Researcher: Our target is the ribosome association toxin RatA from a Bdellovibrionales bacterium, possibly just one domain of it. The binder is a 64-residue minibinder. The sequences are:
Target: MAIQIGIHYQKELESPLSAPQTMDFFWDFERSLFPHFPGLKASENLGNDRYHWIFSPLSYGGYNIQIEFQTQFLREQNRIVVSSVPGVGFTTLDGAWSFYPAGGSTQVGFDFQIKGELALPFFLKGVVAPAAEKELFKLFSQYINNVEKAIQS
Starting binder: SRRLSAEERIALIRFYHEEMKEFWPRQRDSPGAEEILRIGRREIRRLARGLDAATLAEVARILQ

Folding the sequences together gives this model.
Amino acid sequence: MAIQIGIHYQKELESPLSAPQTMDFFWDFERSLFPHFPGLKASENLGNDRYHWIFSPLSYGGYNIQIEFQTQFLREQNRIVVSSVPGVGFTTLDGAWSFYPAGGSTQVGFDFQIKGELALPFFLKGVVAPAAEKELFKLFSQYINNVEKAIQS
Amino acid sequence: SRRLSAEERIALIRFYHEEMKEFWPRQRDSPGAEEILRIGRREIRRLARGLDAATLAEVARILQ
Repeated sequence: MAIQIGIHYQKELESPLSAPQTMDFFWDFERSLFPHFPGLKASENLGNDRYHWIFSPLSYGGYNIQIEFQTQFLREQNRIVVSSVPGVGFTTLDGAWSFYPAGGSTQVGFDFQIKGELALPFFLKGVVAPAAEKELFKLFSQYINNVEKAIQS
Repeated sequence: SRRLSAEERIALIRFYHEEMKEFWPRQRDSPGAEEILRIGRREIRRLARGLDAATLAEVARILQ
């Protein structure tokens, strides 16, 4: 009684800031990350660079779908790495932001693997999984568009 | 995603059918319940597409 979904999301954008300044912006998750995901109801700072993500519930055919998960962040010399913390929900987000100096600006790479299970009857998989994966791509595209605008203001 | 064998497709058709049989009595008054059942029937037809006549006879027996 579950539908498994997953996407691999890759994108690049250009930041007008230097690489260290761009990394500082992206490391400030309360400013640069959580406000830019449509449908995110809450984010909870758990300390030690860990966060709990809570999305607004979704309804489909009388089923309620609650999406929540936890992530751990690690700052490296030229990357910010996100890893899923097990034990909360059925969604994982793993990947990295990569920062490449480009003169006075910075090329930012996004490389994310998202996996999830939807609590829906399996016979819906052929319709629901492609639609859900399309919405997930759209969600991350919206995040990228929003954060691109934010870093330029 | 590899191709499914005829045996794997029959197993999925049986599983979908049983799931749909449990779904309808519990959810018939829920918004979108008829559309969900229609999707289930469509998915069964897709799994049955291209099966030989002997296998389709088995599918027909399952769906009774």
How does the starting design sit?

Modeller: Two binder helices lie against one patch of the target. The patch combines a helix carrying Phe122, Phe123, Leu124 and Val127, the loop residue Pro121 just before it, and a strand-and-loop stretch from Tyr60 to Tyr63. On binder helix 1, Phe15 and Tyr16 rest on Phe122, and Tyr16 also reaches Phe123, as does Met20. Glu19 lies against Pro121, Phe122 and Phe123, and its side chain hydrogen-bonds to the backbone of both phenylalanines. Phe23 and Gln27 cover Tyr63. On helix 2, Ile36 spans Tyr60, Gly61, Phe123 and Leu124, while Ile39 meets Leu124 and Val127.

Researcher: How far can we trust this?

Modeller: Every structure and every outcome here comes from a prediction model; nobody has measured binding.

Researcher: Start with Y16F/E19Y on helix 1. What happens to the parent?

Modeller: The variant is much less likely to bind, by the model, so the parent stays. Tyr16 and Glu19 both touch the Phe122-Phe123 pair, and with both changed the model can't place the binder reliably. Tyrosine lacks glutamate's charge, so losing the Glu19 hydrogen bonds is a plausible reason, though the two mutations can't be separated.

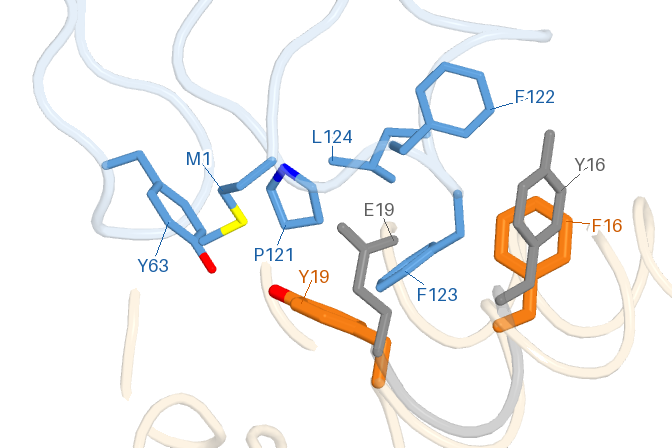
Y16F/E19Y laid onto the parent's pose, with old side chains in gray, new ones in orange and target residues, including Pro121, Phe122 and Phe123, in blue. The close-ups each come from a single predicted structure, whose polar contacts are dashed; the text goes by what most predictions agree on, which may be fewer bonds.

Researcher: Next is E19R/E43V. Glu43 is on helix 2 and makes only a slight contact with Phe123.

Modeller: Predicted affinity falls sharply, and the parent is kept. Again no dependable pose emerges. Arginine reverses the charge at position 19, which probably doesn't suit the place where glutamate bonded to the target backbone. The part played by Val43 is unknown.

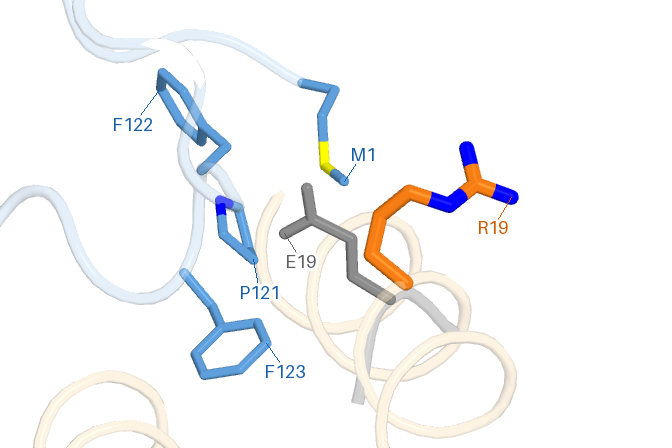
E19R laid onto the parent's pose, near Met1, Pro121, Phe122 and Phe123.

Researcher: What about G40D/R42I on helix 2? Gly40 sits at the edge of Phe123, and Arg42 at the edge of Val127.

Modeller: It's strongly disfavored by the calculation, and we return to the parent. Both original contacts are marginal, so they don't explain so large a drop. One possibility is that aspartate brings bulk and charge to a spot beside a greasy helix where glycine had no side chain.

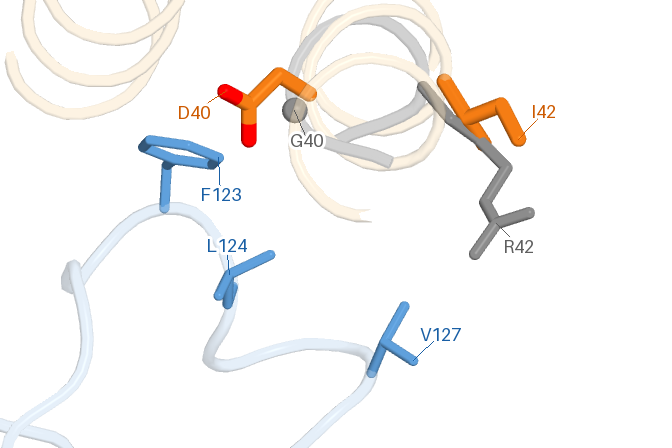
G40D/R42I laid onto the parent's pose, near Phe123, Leu124 and Val127.

Researcher: Then E19T/M20T, two neighbors on helix 1.

Modeller: This is expected to be a far weaker binder, so the parent is unchanged. Glu19 supplies the backbone hydrogen bonds and Met20 covers Phe123. Threonine is shorter than either and less greasy than methionine, so both contacts may suffer. The model finds no trustworthy pose to confirm that.

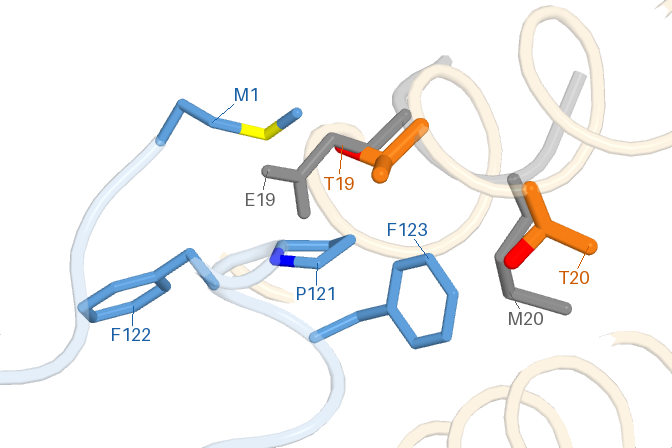
E19T/M20T laid onto the parent's pose, near Met1, Pro121, Phe122 and Phe123.

Researcher: Now M20I/L37I. Leu37 is on helix 2 and has no lasting contact with the target.

Modeller: Computed binding goes up, and this variant becomes the parent. Ile20 still covers Phe123, so a greasy contact is preserved, and Ile37 stays clear of the target as Leu37 did. The contacts don't show where the gain comes from.

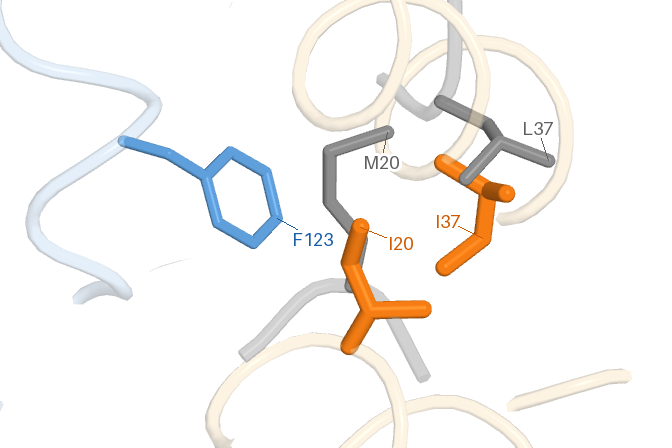
M20I/L37I, with Phe123 of the target.

Researcher: On that new parent, try F15M/E43K.

Modeller: The model rates it less likely to bind, and the parent holds. Met15 stays on Phe122, and Lys43 makes a fuller contact with Phe123 than Glu43 did. Phe23 also picks up Pro121, but Tyr16 loses Phe122. That lost aromatic contact may outweigh the gains, whichever mutation causes it.

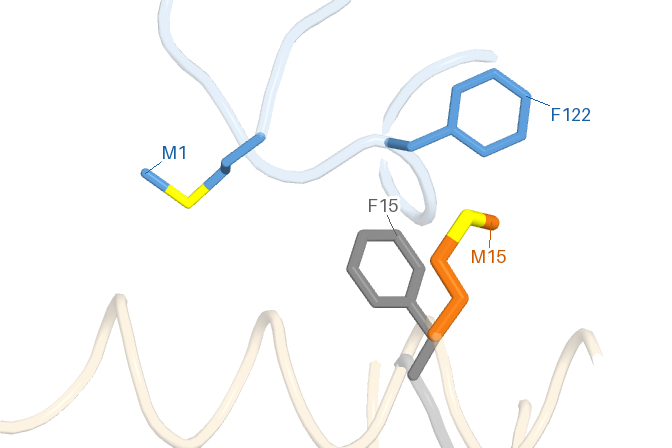
F15M, near Met1 and Phe122 of the target.

Researcher: F23V/Q27F changes the end of helix 1 that faces Tyr63. In this parent, Gln27 only grazes Gly62.

Modeller: The variant is favored by the calculation and replaces the parent. Val23 keeps Tyr63 covered despite being smaller. Phe27 has no lasting contact of its own, but Arg26 and Ile36 now both reach Tyr63. That fuller cover of the tyrosine may help, though the pair can't be split.

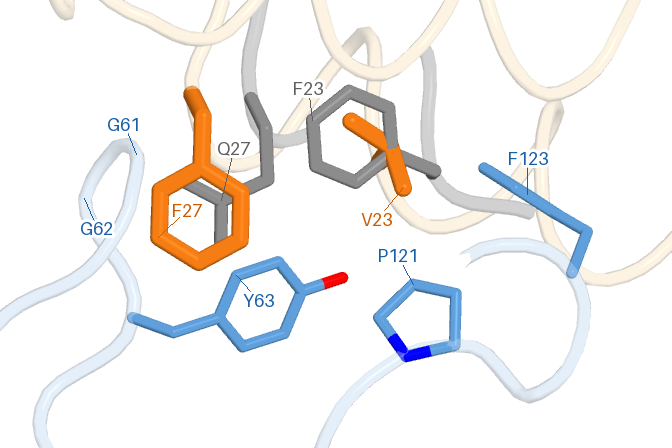
F23V/Q27F, near Gly61, Gly62, Tyr63, Pro121 and Phe123.

Researcher: Y16F comes back, this time with E19A. Glu19 now touches Met1 as well.

Modeller: Predicted affinity drops a long way, and the parent survives. Alanine has neither the length nor the charge to replace glutamate's hydrogen bonds to Phe122 and Phe123, which is the likeliest problem. Phe16 has still only been seen alongside a change at 19, so its own effect remains open.

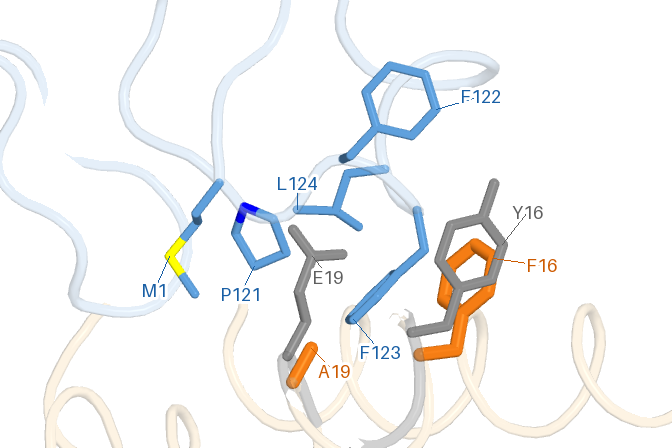
Y16F/E19A laid onto the parent's pose, near Met1, Pro121, Phe122, Phe123 and Leu124.

Researcher: What does E22K/F27M do? Glu22 rests against Met1.

Modeller: It's predicted to be a much weaker binder, so the parent stays. Lys22 loses Met1, and position 27 has no lasting contact before or after. Reversing the charge at 22 may be what costs the contact, but Met27 can't be cleared of blame.

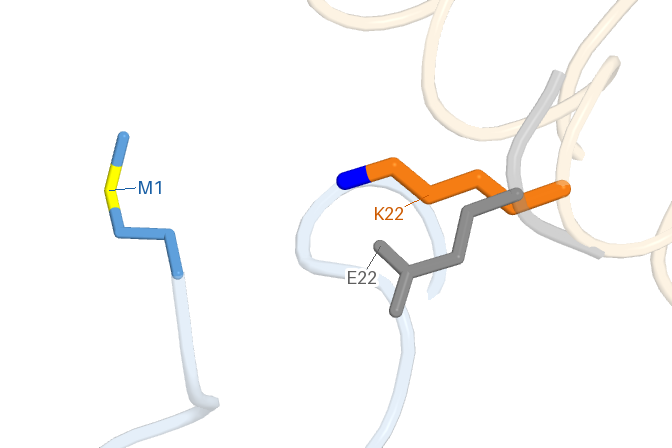
E22K, near Met1 of the target.

Researcher: And E19P/F27L?

Modeller: Computed binding goes down steeply, and the parent remains. Proline can't make glutamate's side-chain hydrogen bonds, and it tends to disrupt a helix, so trouble at 19 is the natural inference. Leu27 is a milder change, but it isn't tested separately. The predicted pose is unreliable.

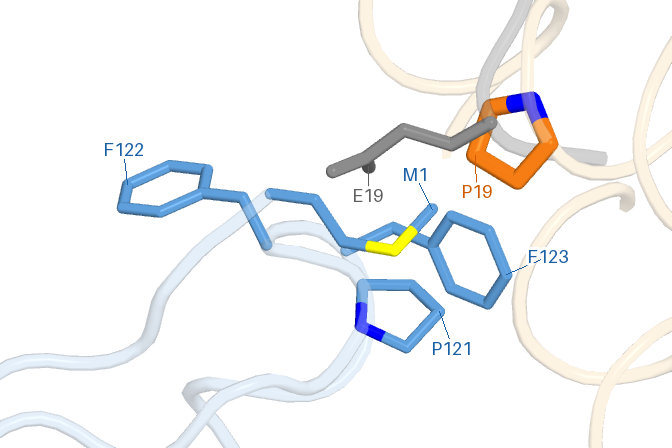
E19P laid onto the parent's pose, near Met1, Pro121, Phe122 and Phe123.

Researcher: Take one from each helix: E22W/I39L. Ile39 now sits on Leu124 alone.

Modeller: By the model, this is far less likely to bind, so we keep the parent. Leucine is as greasy as isoleucine, whereas tryptophan swaps a charge for a large aromatic ring beside Met1. That makes E22W the more suspect half, but only as a guess, since no firm pose is available.

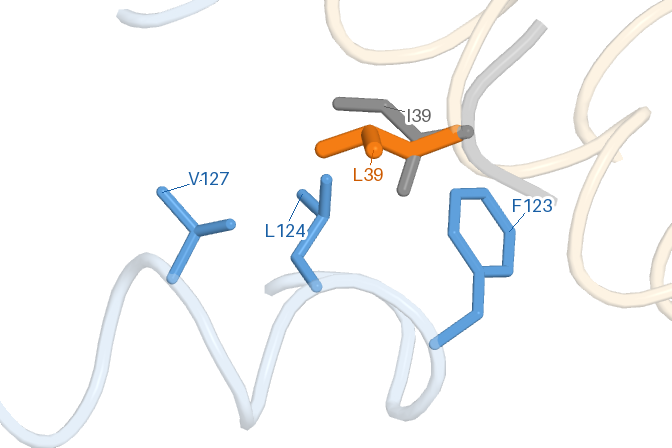
I39L, near Phe123, Leu124 and Val127.

Researcher: E19D/I39V looks gentler, with the acid kept and one carbon trimmed from each side chain.

Modeller: Even so, it's heavily disfavored, and the parent is retained. Aspartate has the same charge as glutamate but is shorter, so it may not reach the backbone of Phe122 and Phe123. Val39 also offers Leu124 a smaller surface. The model settles on no clear pose, so the blame can't be divided.

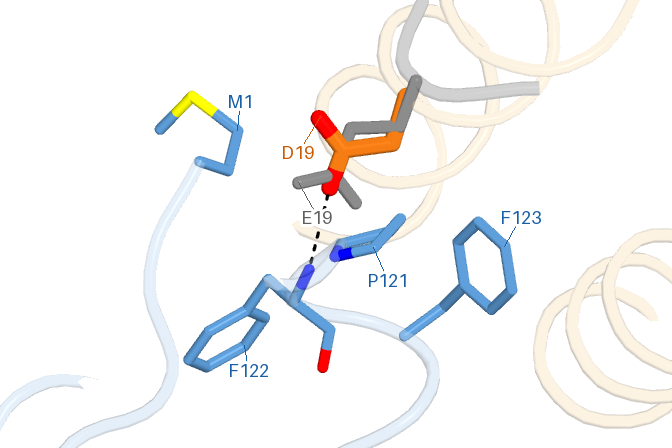
E19D, near Met1, Pro121, Phe122 and Phe123.

Researcher: Next, I20V/E22Y.

Modeller: Predicted affinity falls greatly, and the parent stands. The binder shifts on the target. Val20 loses Phe123, Tyr22 loses Met1, and Phe15 trades Phe122 for Pro121. Tyr16 also leaves Phe122, while Glu19 moves off Pro121 and hydrogen-bonds to Tyr63 instead. Less greasy surface at 20 and no charge at 22 could both loosen the original fit.

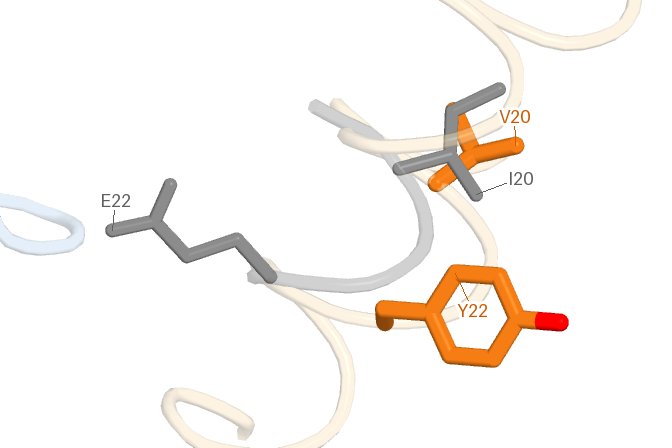
I20V/E22Y, with the old binder laid onto the new pose and no target residue close enough to be drawn.

Researcher: F15L/R46K? Arg46 is on helix 2, without lasting contact.

Modeller: There's essentially no change in computed binding, so the parent isn't replaced. Leu15 still covers Phe122, which suggests that a greasy side chain can serve there without an aromatic ring. Lys46 keeps the positive charge and stays off the target. Val23 does lose Tyr63, with no clear cost.

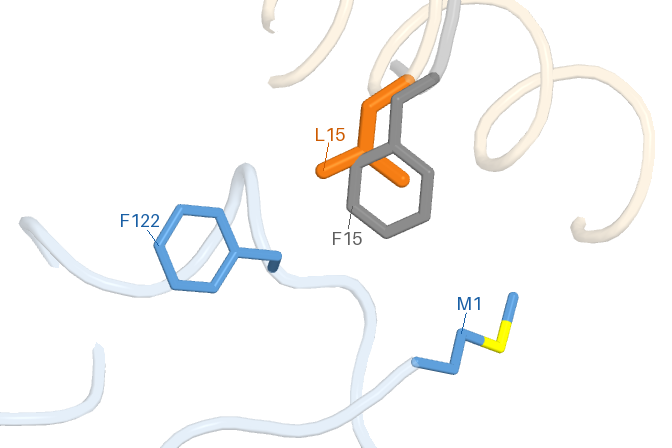
F15L, near Met1 and Phe122.

Researcher: A33E/I36V is on helix 2. Ala33 brushes Gly61, and Ile36 reaches Tyr60, Gly61, Tyr63, Phe123 and Leu124.

Modeller: It's expected to be a weaker binder, and the parent carries on. Glu33 gains a firmer contact with Gly61, but Val36 gives up both Tyr60 and Tyr63. Valine's smaller greasy surface is a reasonable explanation, though Glu33 may contribute.

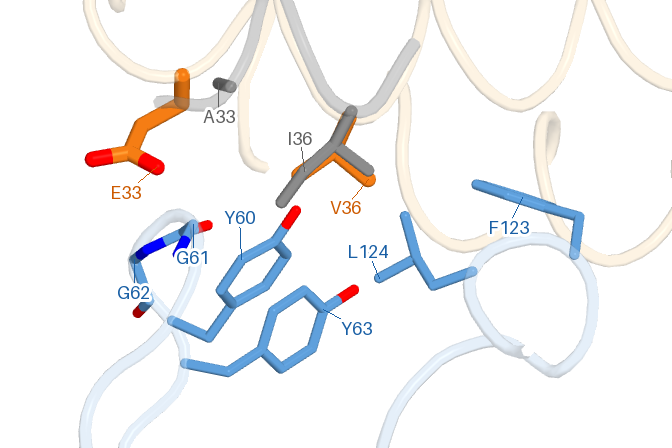
A33E/I36V, near Tyr60, Gly61, Gly62, Tyr63, Phe123 and Leu124.

Researcher: W24H/P25A changes two helix 1 residues that have no lasting contact with the target.

Modeller: The calculation favors it, and it takes over as the parent. His24 and Ala25 stay off the target too, and Val23 loses Tyr63, so the contacts don't account for the gain. Alanine suits a helix better than proline does, which may steady the binder itself.

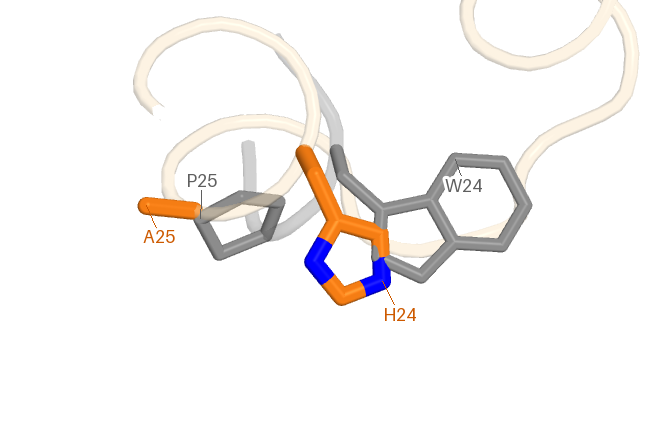
W24H/P25A, with no target residue close enough to be drawn.

Researcher: And A33I/E43Q on this parent?

Modeller: The variant is less likely to bind, by the model, so the parent stays put. Ile33 loses even the light touch on Gly61, perhaps because it's bulkier than alanine. Gln43 still just grazes Phe123, without glutamate's charge. Either mutation could matter.

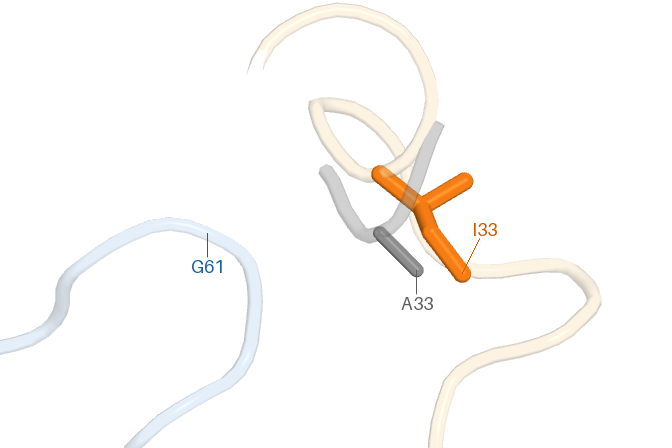
A33I, near Gly61 of the target.

Researcher: So which design finishes on top?

Modeller: The W24H/P25A variant, which also carries M20I/L37I and F23V/Q27F. It's predicted to be a much stronger binder than the starting design, with a confident interface.
Final binder: SRRLSAEERIALIRFYHEEIKEVHARFRDSPGAEEIIRIGRREIRRLARGLDAATLAEVARILQ

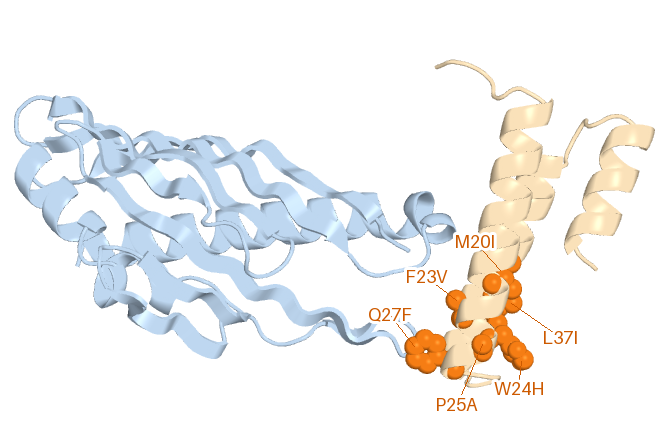
The whole final complex, with the target in pale blue, the binder in pale orange and the side chains that differ from the start as orange spheres.

Researcher: What does this target want from a binder?

Modeller: The predictions favor a glutamate at 19 above all. Its side chain bonds to the backbone of Phe122 and Phe123, and all six replacements, even aspartate, come with a large predicted loss, though always beside a second mutation. Glutamate at 22, against Met1, also looks worth keeping: lysine, tryptophan and tyrosine all appear in much weaker variants.

Around those acids, the target's greasy surface calls for greasy side chains. Position 15 needs one on Phe122, and leucine seems as good as phenylalanine. Tyr16 covers Phe122 and Phe123, but its hydroxyl is never tested alone. Isoleucine suits 20, facing Phe123, and 36, which bridges both parts of the patch; the variants with valine there do worse. Ile39 on Leu124 is best left alone, with doubt, because its changes come with mutations at 19 or 22. In the final design Phe27 lies on Gly62 and Tyr63, and the methionine and leucine variants fare far worse, again in pairs.

Avoid shortening or reversing the acid at 19, trimming the greasy contacts at 20 and 36, and enlarging Ala33 near Gly61. Be wary of adding a side chain at Gly40. Residues off the interface matter too: changes at 24 and 25 raise predicted binding without touching the target.